# Antibody Fv variants against a bacterial GIY-YIG domain-containing protein

Target sequence, whose residues carry no prefix: MSIKLPYYVYFLQSIKHGSFYIGVTNNIERRIKEHNRGQSKSTVTKRPWELKKIEKFSSIEEAYQRERWLKRQKSRIIIEKIIEDKNNIGE

Starting Fv, with heavy (H:) and light (L:) chains each numbered sequentially: VH: EVQLLQSGAELVRPGALVKLSCKASGFSFFNYHIHWVKQRPEQGLEWFGWIDPLSGSTIYDPKFQGKASITADTSSNTAYLQLSSLTSEDTAVYYCAGNNISYNYVGYWGQGTSVTVSS VL: DVLMTQTPLSLPVSLGDQASISCRSSQSLVILFNFTLLEWYLQKPGQSPKLLIYKVSNRFSGVPDRFSGSGSGTDFTLKISRVEAEDLGVYYCFQNTMLLSTFGGGTKLEIK

Co-folded model of the target and the binder:
């Protein structure tokens, strides 16, 4: 029996440019390699990319809903707060 | 300030149904997934499901499929666990726990609710 | 389900000893380097579990630096450099990497 994998919203930051990219996948390693190999038009010019954060979801629909919400915010500040790895009680 | 406050102990008969609550304060459910964990007397922790309160979507461990029903009410910041067809195997402490979506850890635990199924 | 096997089941120690607890998963938990969702918890008698370590090696807020986590793939370790009385209880590893999360069976840390 196969083990069912979650879907992820993932956050990349361009090492060279500092810009962010948000995407959805169920295979983080494969997708990051595709971006850094130039296999995605939206990310090819700002390579290389570094993975900064993931958010885990039970379905692709929920992950896409989160992705759309994040993109609608159009806010670098929101993205920066999400990728900040704070270890705070009472966030 | 972040707290998960669970409902009080339950003493019930076999075959009954019980609904446990888990109220969050100090944070919004929209940024959290809520896990439910079972611990039988003198036994280990057993994860059995989670809910995304925003969508209402749930995932259950197959061992608990049909036994457990997890729901959430975002207007009251409360998650619920309903257990049906209770047997002595369901005697346990049930915990709810908060998993911040962005930090990817289960950092906030309720105090647990004791359920005793007695014939 | 991914099976999480902890060893030992019981670990008697003297105060001040180093303790080492092992957790092995039935399949790889690698998402990408440093992004394995593997957690360690301590449950003291009569209390809720408390998070110690997340993402293999990150200490949760307020956790003393005598606790450290390491490992990758299928093999993970929690170390306590000098055991104190407050460290006694049952330790659980927990994988939150897969769609279905699972706990290890627990390791009871106790005074010999």
């Amino acid at each position: 029996m196969s083990i069912k994998l979650p879907y992820y919203v993932y956050f990349l930051q361009s090492i060279k440019h500092g810009s962010f990219y948000i995407g959805v996948t169920n295979n983080i390693e494969r997708r990051i390699k595709e971006h850094n190999r130039g296999q995605s038009k939206s990310t090819v010019t700002k390579r290389p990319w570094e993975l900064k954060k993931i958010e885990k979801f039970s379905s692709i629909e929920e992950a896409y809903q989160r992705e759309r919400w994040l993109k609608r915010q159009k806010s670098r500040i929101i993205i920066e707060k999400i990728i900040e790895d704070k270890n705070n009680i009472g966030e | 300030e972040v707290q998960l406050l669970q409902s009080g102990a339950e003493l019930v008969r076999p075959g009954a149904l019980v609904k446990l609550s888990c109220k969050a304060s100090g944070f919004s459910f929209f940024n959290y997934h809520i896990h439910w964990v079972k611990q039988r007397p003198e036994q280990g922790l057993e994860w059995f499901g989670w809910i995304d309160p925003l969508s209402g979507s749930t995932i259950y461990d197959p061992k608990f499929q049909g036994k457990a029903s997890i729901t959430a009410d975002t207007s009251s910041n409360t998650a619920y666990l309903q257990l049906s067809s209770l047997t002595s195997e369901d005697t346990a402490v049930y915990y709810c726990a908060g998993n911040n979506i962005s930090y990817n850890y289960v950092g906030y635990w309720g105090q647990g609710t004791s359920v005793t199924v007695s014939s | 389900d991914v099976l999480m096997t902890q060893t030992p089941l019981s670990l008697p120690v003297s105060l001040g000893d180093q303790a080492s607890i092992s957790c092995r998963s039935s399949q790889s938990l690698v998402i990408l380097f440093n992004f394995t969702l593997l957690e360690w918890y301590l449950q003291k008698p009569g209390q809720s579990p408390k998070l110690l370590i997340y993402k293999v090696s990150n200490r949760f807020s307020g956790v003393p630096d005598r606790f450290s986590g390491s490992g990758s793939g299928t093999d993970f370790t929690l170390k306590i450099s000098r055991v104190e009385a407050e460290d006694l209880g049952v330790y659980y590893c927990f994988q939150n990497t897969m769609l279905l999360s699972t706990f290890g069976g627990g390791t009871k840390l106790e005074i010999k």

All structures and effects described here are model predictions, untested by experiment.

1. In simulations of the complex, H:N31Y/L:R59H is predicted to bind about as favorably as the starting design, which remains the incumbent. In CDR-H1, H:N31 only grazes R66, and the larger tyrosine merely brushes R66 and W69. Position L:59, in CDR-L2, has no lasting contact with either side chain. Elsewhere, L:Q27 leaves I3 and L:L99 loses its backbone hydrogen bond with K4, at no evident net cost.

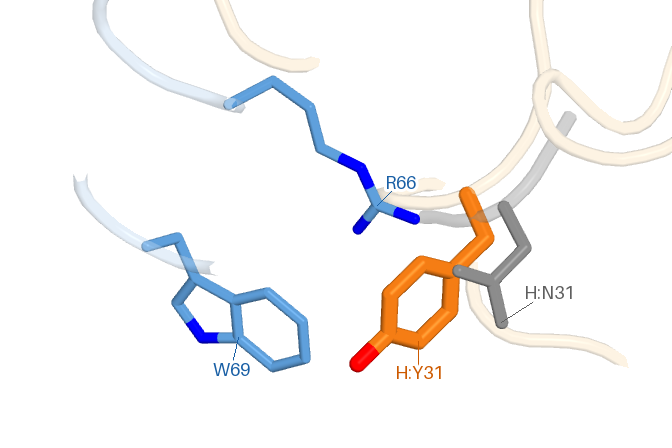
H:N31Y beside target R66 and W69, with the old side chain gray, the new one orange and target residues blue. In every panel, a dashed line is a polar contact in that particular model; some don't hold up in repeat predictions, and the text doesn't count them.

2. Against this target, H:S55W/H:Y105M is predicted to be a worse binder than the incumbent. In CDR-H2, the small hydroxyl side chain of H:S55 hydrogen-bonds to E62 on a target helix. Tryptophan spreads over E61, E62 and Q65 but gives up that bond, plausibly a poor trade on so polar a surface. In CDR-H3, H:M105 rests against N88, which the tyrosine only skimmed. Either mutation could be responsible.

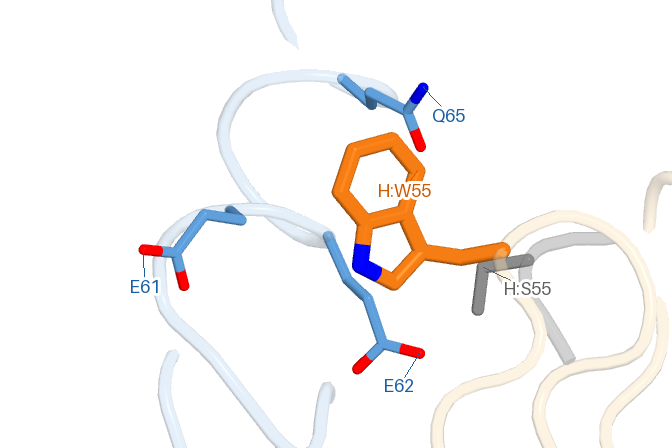
H:S55W with target E61, E62 and Q65.

3. Taken on its own, H:Y103W appears in the model to favor binding, and the mutant becomes the incumbent. The CDR-H3 tyrosine lies loosely among K53, K81, I82, E84 and E91. Tryptophan instead settles against I89 in the target's C-terminal loop. A broad ring meeting an aliphatic side chain buries nonpolar surface, which may explain the gain.

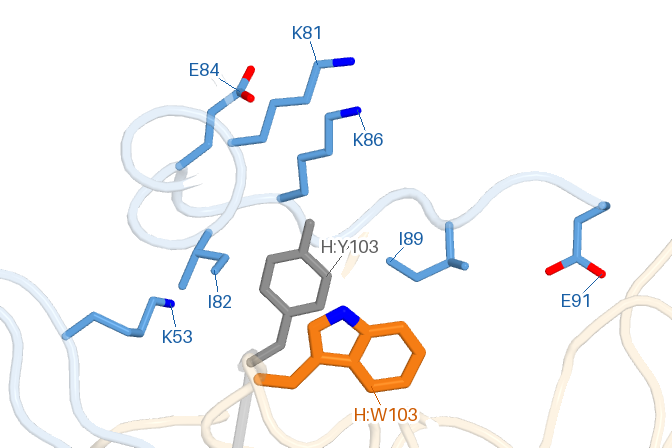
H:Y103W with target residues including K53, I82, E84 and I89.

4. The H:Y108F/L:L99F mutant is expected to bind less strongly than the incumbent. Position H:108, in CDR-H3, keeps its contact with I89 without the hydroxyl. In CDR-L3, L:L99 lies against K4, P6 and S58 and shares a backbone hydrogen bond with K4. Phenylalanine touches K4, L5 and P6 but loses both S58 and the bond. The ring may fit less well, although mutant 1 sheds the same bond harmlessly and H:Y108F could contribute.

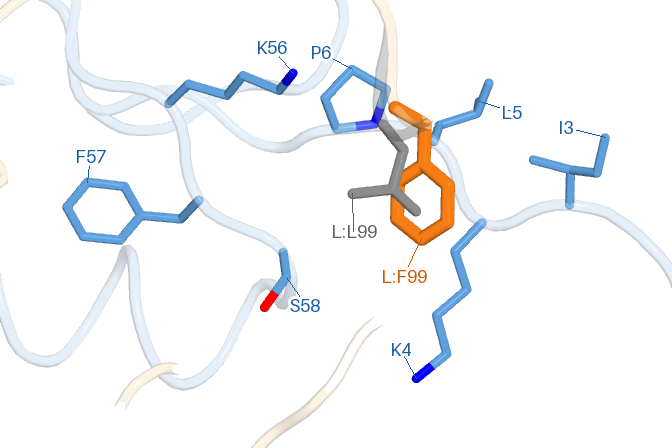
L:L99F with target residues including K4, L5, P6 and S58.

5. H:S55T/L:M98F is probably a worse binder, by prediction. Threonine preserves the hydroxyl at H:55 and its bond to E62. In CDR-L3, phenylalanine covers I3 and L5 as methionine does, but the backbone of L:98 no longer hydrogen-bonds to K56 on a target strand. A rigid ring may displace the main chain where a flexible methionine does not, though the pairing leaves this unproven.

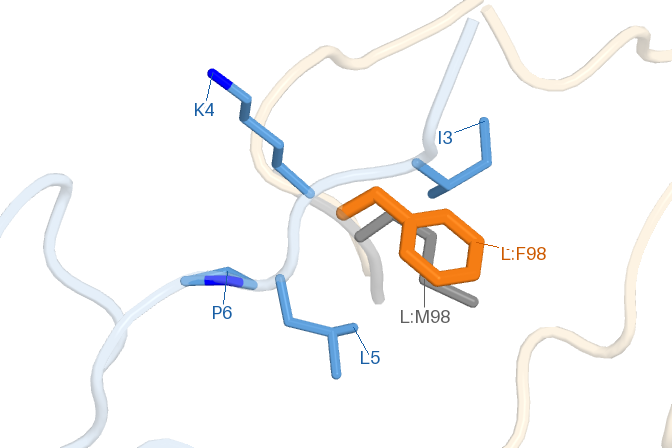
L:M98F with target I3, K4, L5 and P6.

6. In the modelled complex, L:L32M/L:Y54F binds about as favorably as the incumbent and is not retained. In CDR-L1, L:L32 sits against I28, E29 and L51, and methionine extends this largely nonpolar contact to I32. At framework position L:54, removing the hydroxyl ends hydrogen bonds to D85 and N87, while the ring stays against N87. A gain and a loss may cancel, or both may be unimportant.

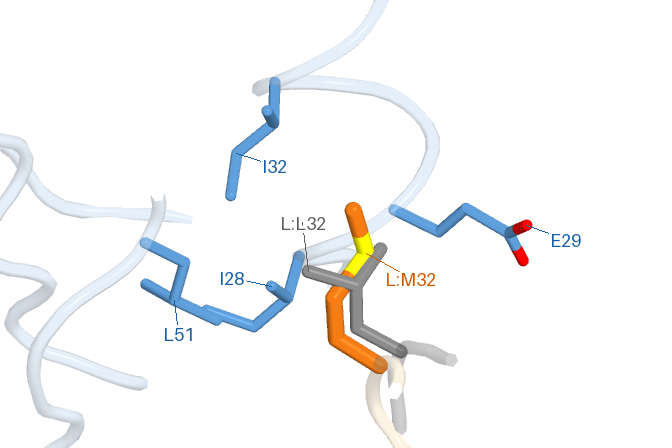
L:L32M with target I28, E29, I32 and L51.

7. For this target, H:S57D/L:I31L is a worse predicted binder than the incumbent. In CDR-H2, H:S57 hydrogen-bonds to S58. Aspartate loses that bond and brings a negative charge close to E62, which already has H:D52 nearby. In CDR-L1, leucine keeps the isoleucine's contact with Y8 but exchanges I28 for a backbone hydrogen bond with E29. Repulsion is a plausible cause, as is the lost nonpolar contact.

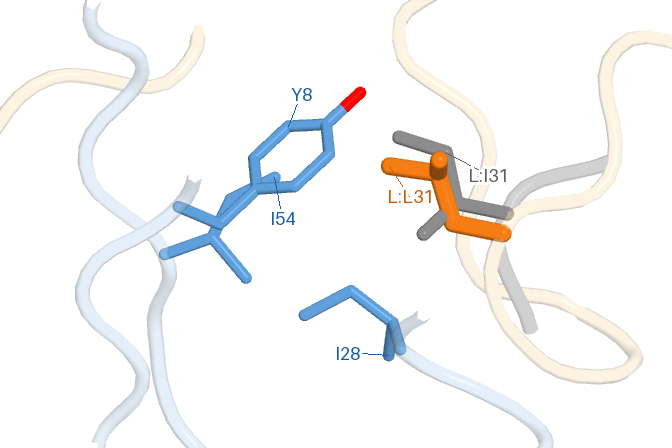
L:I31L with target Y8, I28 and I54.

8. Taken together, H:S57N/L:V30H appear to favor binding in the model, and both pass into the new incumbent. Asparagine keeps the serine's hydrogen bond to S58 and also leans on E62, without the charge of aspartate. In CDR-L1, L:V30 has no persistent partner, whereas histidine lies against E29 and hydrogen-bonds to it. Both are polar groups suited to acidic neighbors, and their contributions cannot be separated.

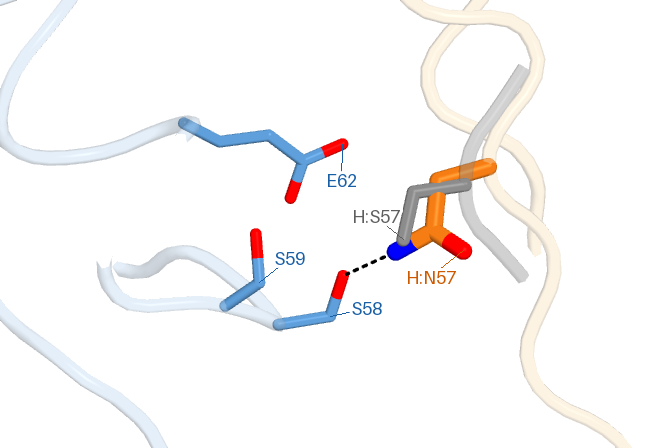
H:S57N with target S58, S59 and E62.

9. The H:W103R/L:L32F mutant is predicted to bind more strongly than the incumbent and replaces it. In the preceding complex, H:W103 only brushes K86 and N88. Arginine, a long hydrogen-bond donor, reaches the backbone of I82, E84 and K86, despite the like charge of nearby K53. L:F32 adds I32 to the leucine's contacts with I28, E29 and L51. Together these gains seem to outweigh the loosened hold of H:Y105 and L:Y54 around K86 and N87.

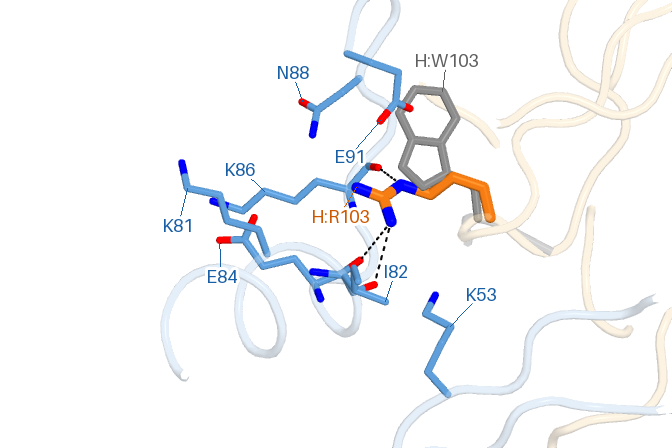
H:W103R with target residues including K53, I82, E84 and K86.

10. L:F33P/L:F35L is probably a neutral change, according to the model, and the incumbent stays. Both positions lie in CDR-L1. L:F33 has no stable contact, while proline meets E29. L:F35 stretches along the target strand over L51, K52, K53 and I54, and leucine retains only I54. Either the proline compensates or the ring's wider coverage is worth little.

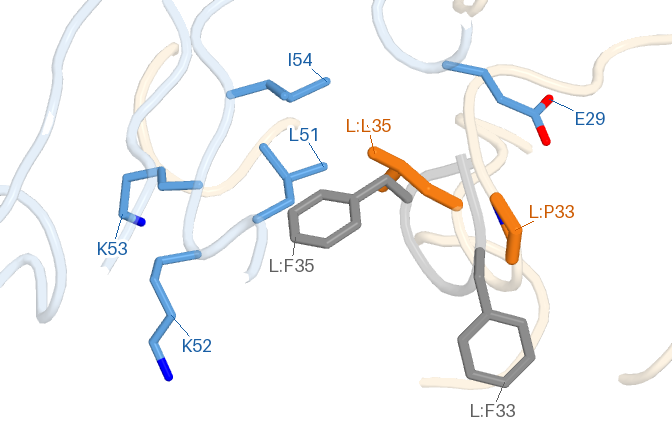
L:F33P/L:F35L with target E29, L51, K52, K53 and I54.

11. In simulations, H:S102T is predicted to bind less favorably than the incumbent. This CDR-H3 serine hydrogen-bonds to E55 and, through its own backbone, to K53. Threonine keeps the E55 bond and presses against K53, E55 and I82, but the backbone bond disappears and the binding pose shifts. L:H30 loses E29, and H:D52 loses its close contact with E62. The site appears too tight for an added methyl group, even though that brings new contacts.

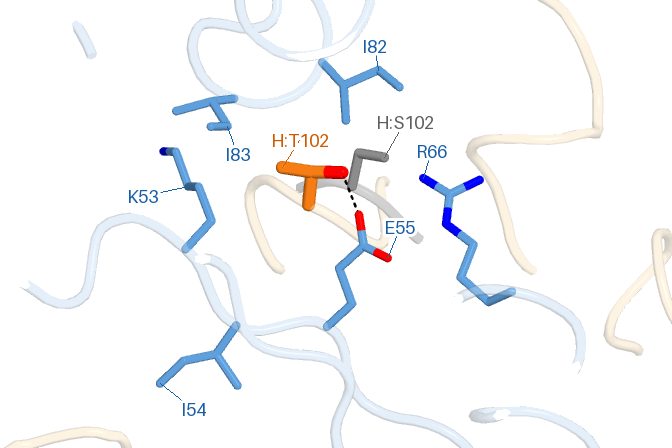
H:S102T with target residues including K53, E55 and I82.

12. Against the target, H:S28D/L:L100P is predicted to be a far worse binder. Position H:28, in CDR-H1, makes no lasting contact before or after. Neither does L:L100 in CDR-L3, and proline only grazes S2 and I3. The visible losses lie elsewhere, in the backbone hydrogen bonds from L:M98 to K56 and from H:S102 to K53. Proline may distort the loop by restricting its main chain, though an effect of the aspartate is not excluded.

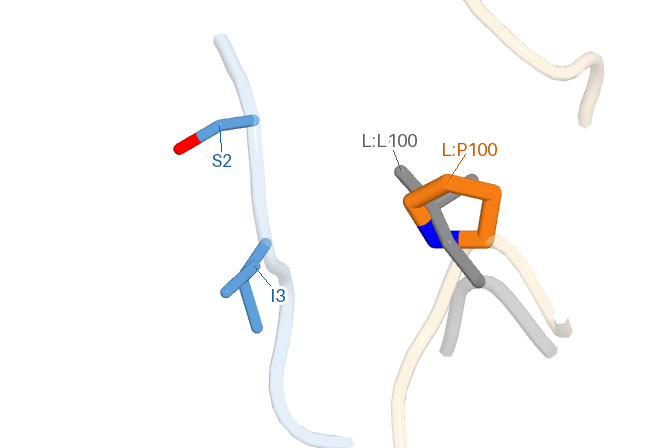
L:L100P with target S2 and I3.

13. On its own, L:S101F appears in the model to disfavor binding strongly. Serine and phenylalanine at this CDR-L3 position both make only glancing contact with K56. However, L:M98 loses its backbone bond to K56 and L:I31 leaves Y8, while L:L37 comes against K56. The bulky ring probably rearranges its neighbors, so a residue with little direct contact can still need to be small.

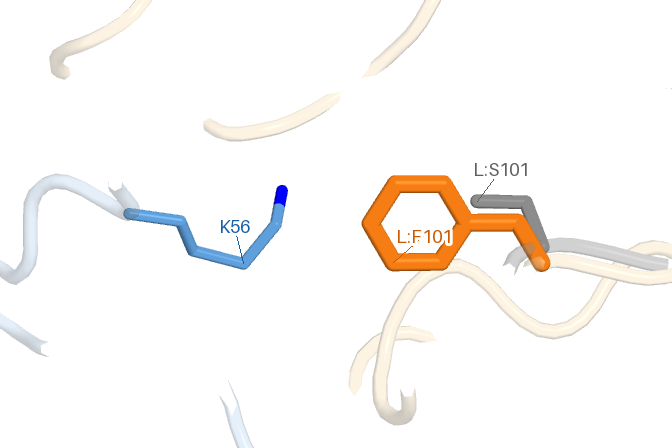
L:S101F with target K56.

14. The H:I59W mutant is expected to bind much less strongly than the incumbent. In CDR-H2, isoleucine rests on S58, whereas tryptophan finds no steady partner. H:D52 and H:S55 also lose their hold on E62, including the serine's hydrogen bond. New contacts from H:F30 to R66 and L:F32 to I54 do not make up for this. The indole seems too large to sit here without disturbing the loop's fit.

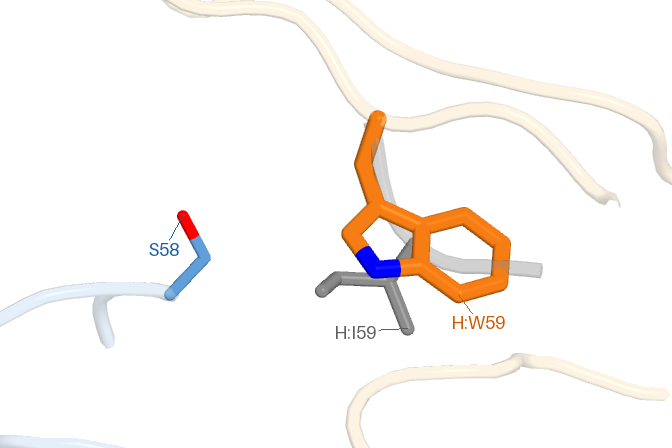
H:I59W with target S58.

15. H:Y32W/L:F32L is probably neutral, by prediction, and is not carried forward. In CDR-H1, the tyrosine's faint contact with I89 vanishes with tryptophan. Restoring leucine at L:32 gives up I32 but keeps I28, E29 and L51, and H:S102 gains contact with I82. This tolerance hints that arginine supplies much of the gain in mutant 9, although the accompanying mutation prevents a clean comparison.

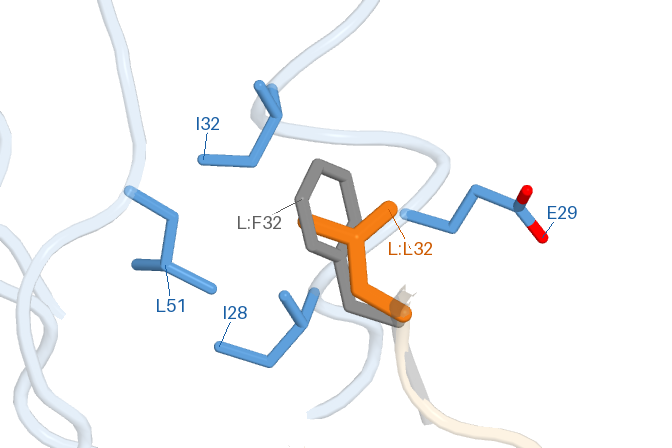
L:F32L with target I28, E29, I32 and L51.

16. In the computed complex, H:N57H/L:Y54Q binds about as favorably as the incumbent, which is kept. Histidine reproduces the asparagine's hydrogen bond to S58 and contact with E62, and lies more closely against S58. Glutamine at L:54 loses the bond to D85 and only skims N87. As in mutant 6, the D85 bond seems dispensable, perhaps because water can serve the same polar groups.

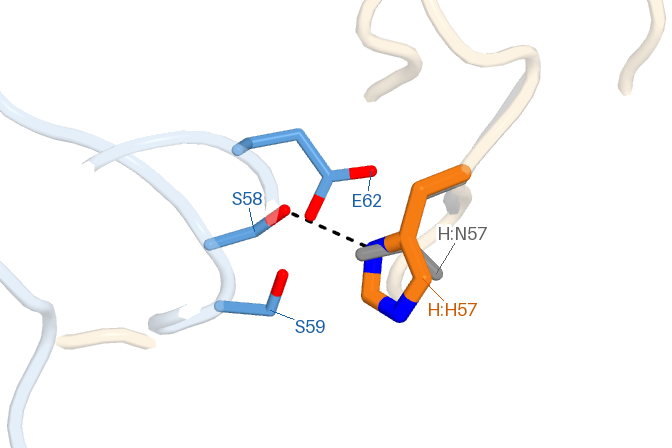
H:N57H with target S58, S59 and E62.

17. For this target, H:I101N/L:F35Y is a far worse predicted binder than the incumbent. In CDR-H3, H:I101 fits against E55 and F57, while asparagine makes only slight contact with E55, K56 and F57. L:Y35 keeps I54 but loses L51, K52 and K53. Mutant 10 tolerates the same narrowing, so suspicion falls on removing a hydrophobic partner from F57, though the tyrosine hydroxyl could carry its own cost.

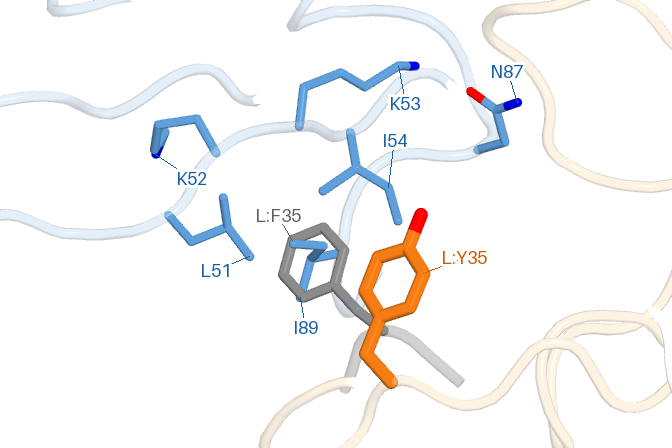
L:F35Y with target residues including L51, K52, K53 and I54.

18. Taken together, H:D52T/L:F35I appear binding-neutral in the model, and the incumbent stands. In CDR-H2, threonine replaces a like-charge approach to E62 with a hydrogen bond, and H:H33 gains a bond to the K56 backbone. Isoleucine at L:35 only grazes L51 and I54, giving up the phenylalanine's broad coverage, and L:H30 loosens against E29. Better electrostatics may offset poorer packing, but neither mutation is examined alone.

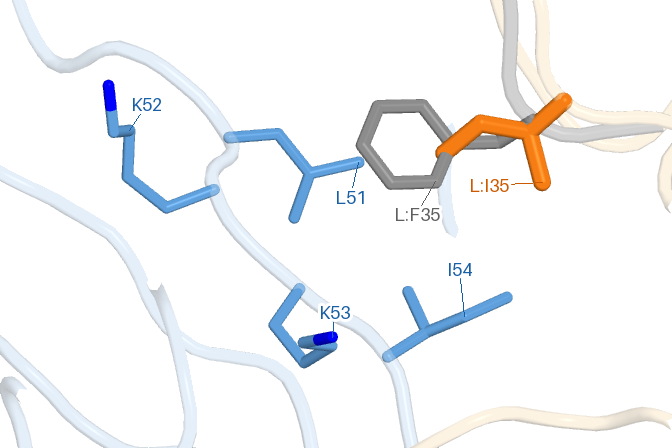
L:F35I with target L51, K52, K53 and I54.

The best design overall is mutant 9, which differs from the start by H:S57N/H:Y103R/L:V30H/L:L32F. It is predicted to bind far better than the starting Fv, with moderate confidence in the modelled interface.

Final sequence: VH: EVQLLQSGAELVRPGALVKLSCKASGFSFFNYHIHWVKQRPEQGLEWFGWIDPLSGNTIYDPKFQGKASITADTSSNTAYLQLSSLTSEDTAVYYCAGNNISRNYVGYWGQGTSVTVSS VL: DVLMTQTPLSLPVSLGDQASISCRSSQSLHIFFNFTLLEWYLQKPGQSPKLLIYKVSNRFSGVPDRFSGSGSGTDFTLKISRVEAEDLGVYYCFQNTMLLSTFGGGTKLEIK

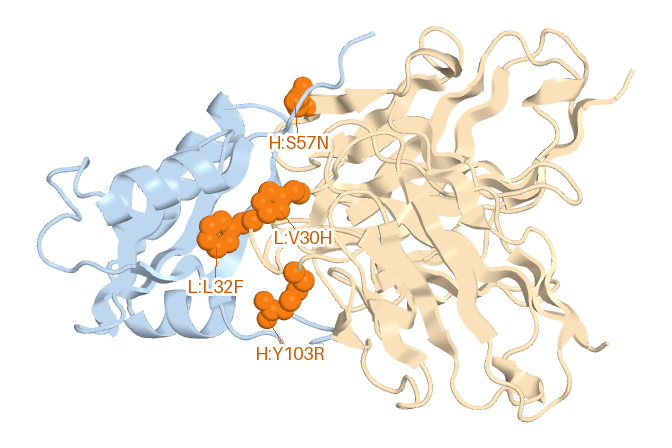
The final complex, with the target pale blue, the binder pale orange and side chains that differ from the start shown as orange spheres.

The predictions favor a binder that holds the target strand from L51 to F57. Backbone hydrogen bonds from H:S102 to K53 and from L:N96 and L:M98 to K56 line this strand, and H:N104 bonds to the I54 main chain. F57 is covered by H:H33, H:W50 and H:I101, the last of which probably needs to stay hydrophobic. Serine is preferred at H:102 and L:101, and isoleucine at H:59.

Around this core, the predictions favor uncharged hydrogen-bonding side chains at H:55 and H:57 for E62 and S58, and histidine at L:30 for E29. Leucine, methionine or phenylalanine at L:32 suits the patch around I28 and L51. Arginine at H:103 suits the backbone from I82 to K86. Several of these preferences rest on paired mutations, as does the apparent tolerance at L:54 and for aliphatic residues at L:35.

The clearest thing to avoid is added bulk at H:59, H:102 or L:101, each of which is predicted to weaken binding on its own. Paired mutants also caution against further negative charge beside E62, a polar residue at H:101, phenylalanine at L:98 or L:99, and proline at L:100.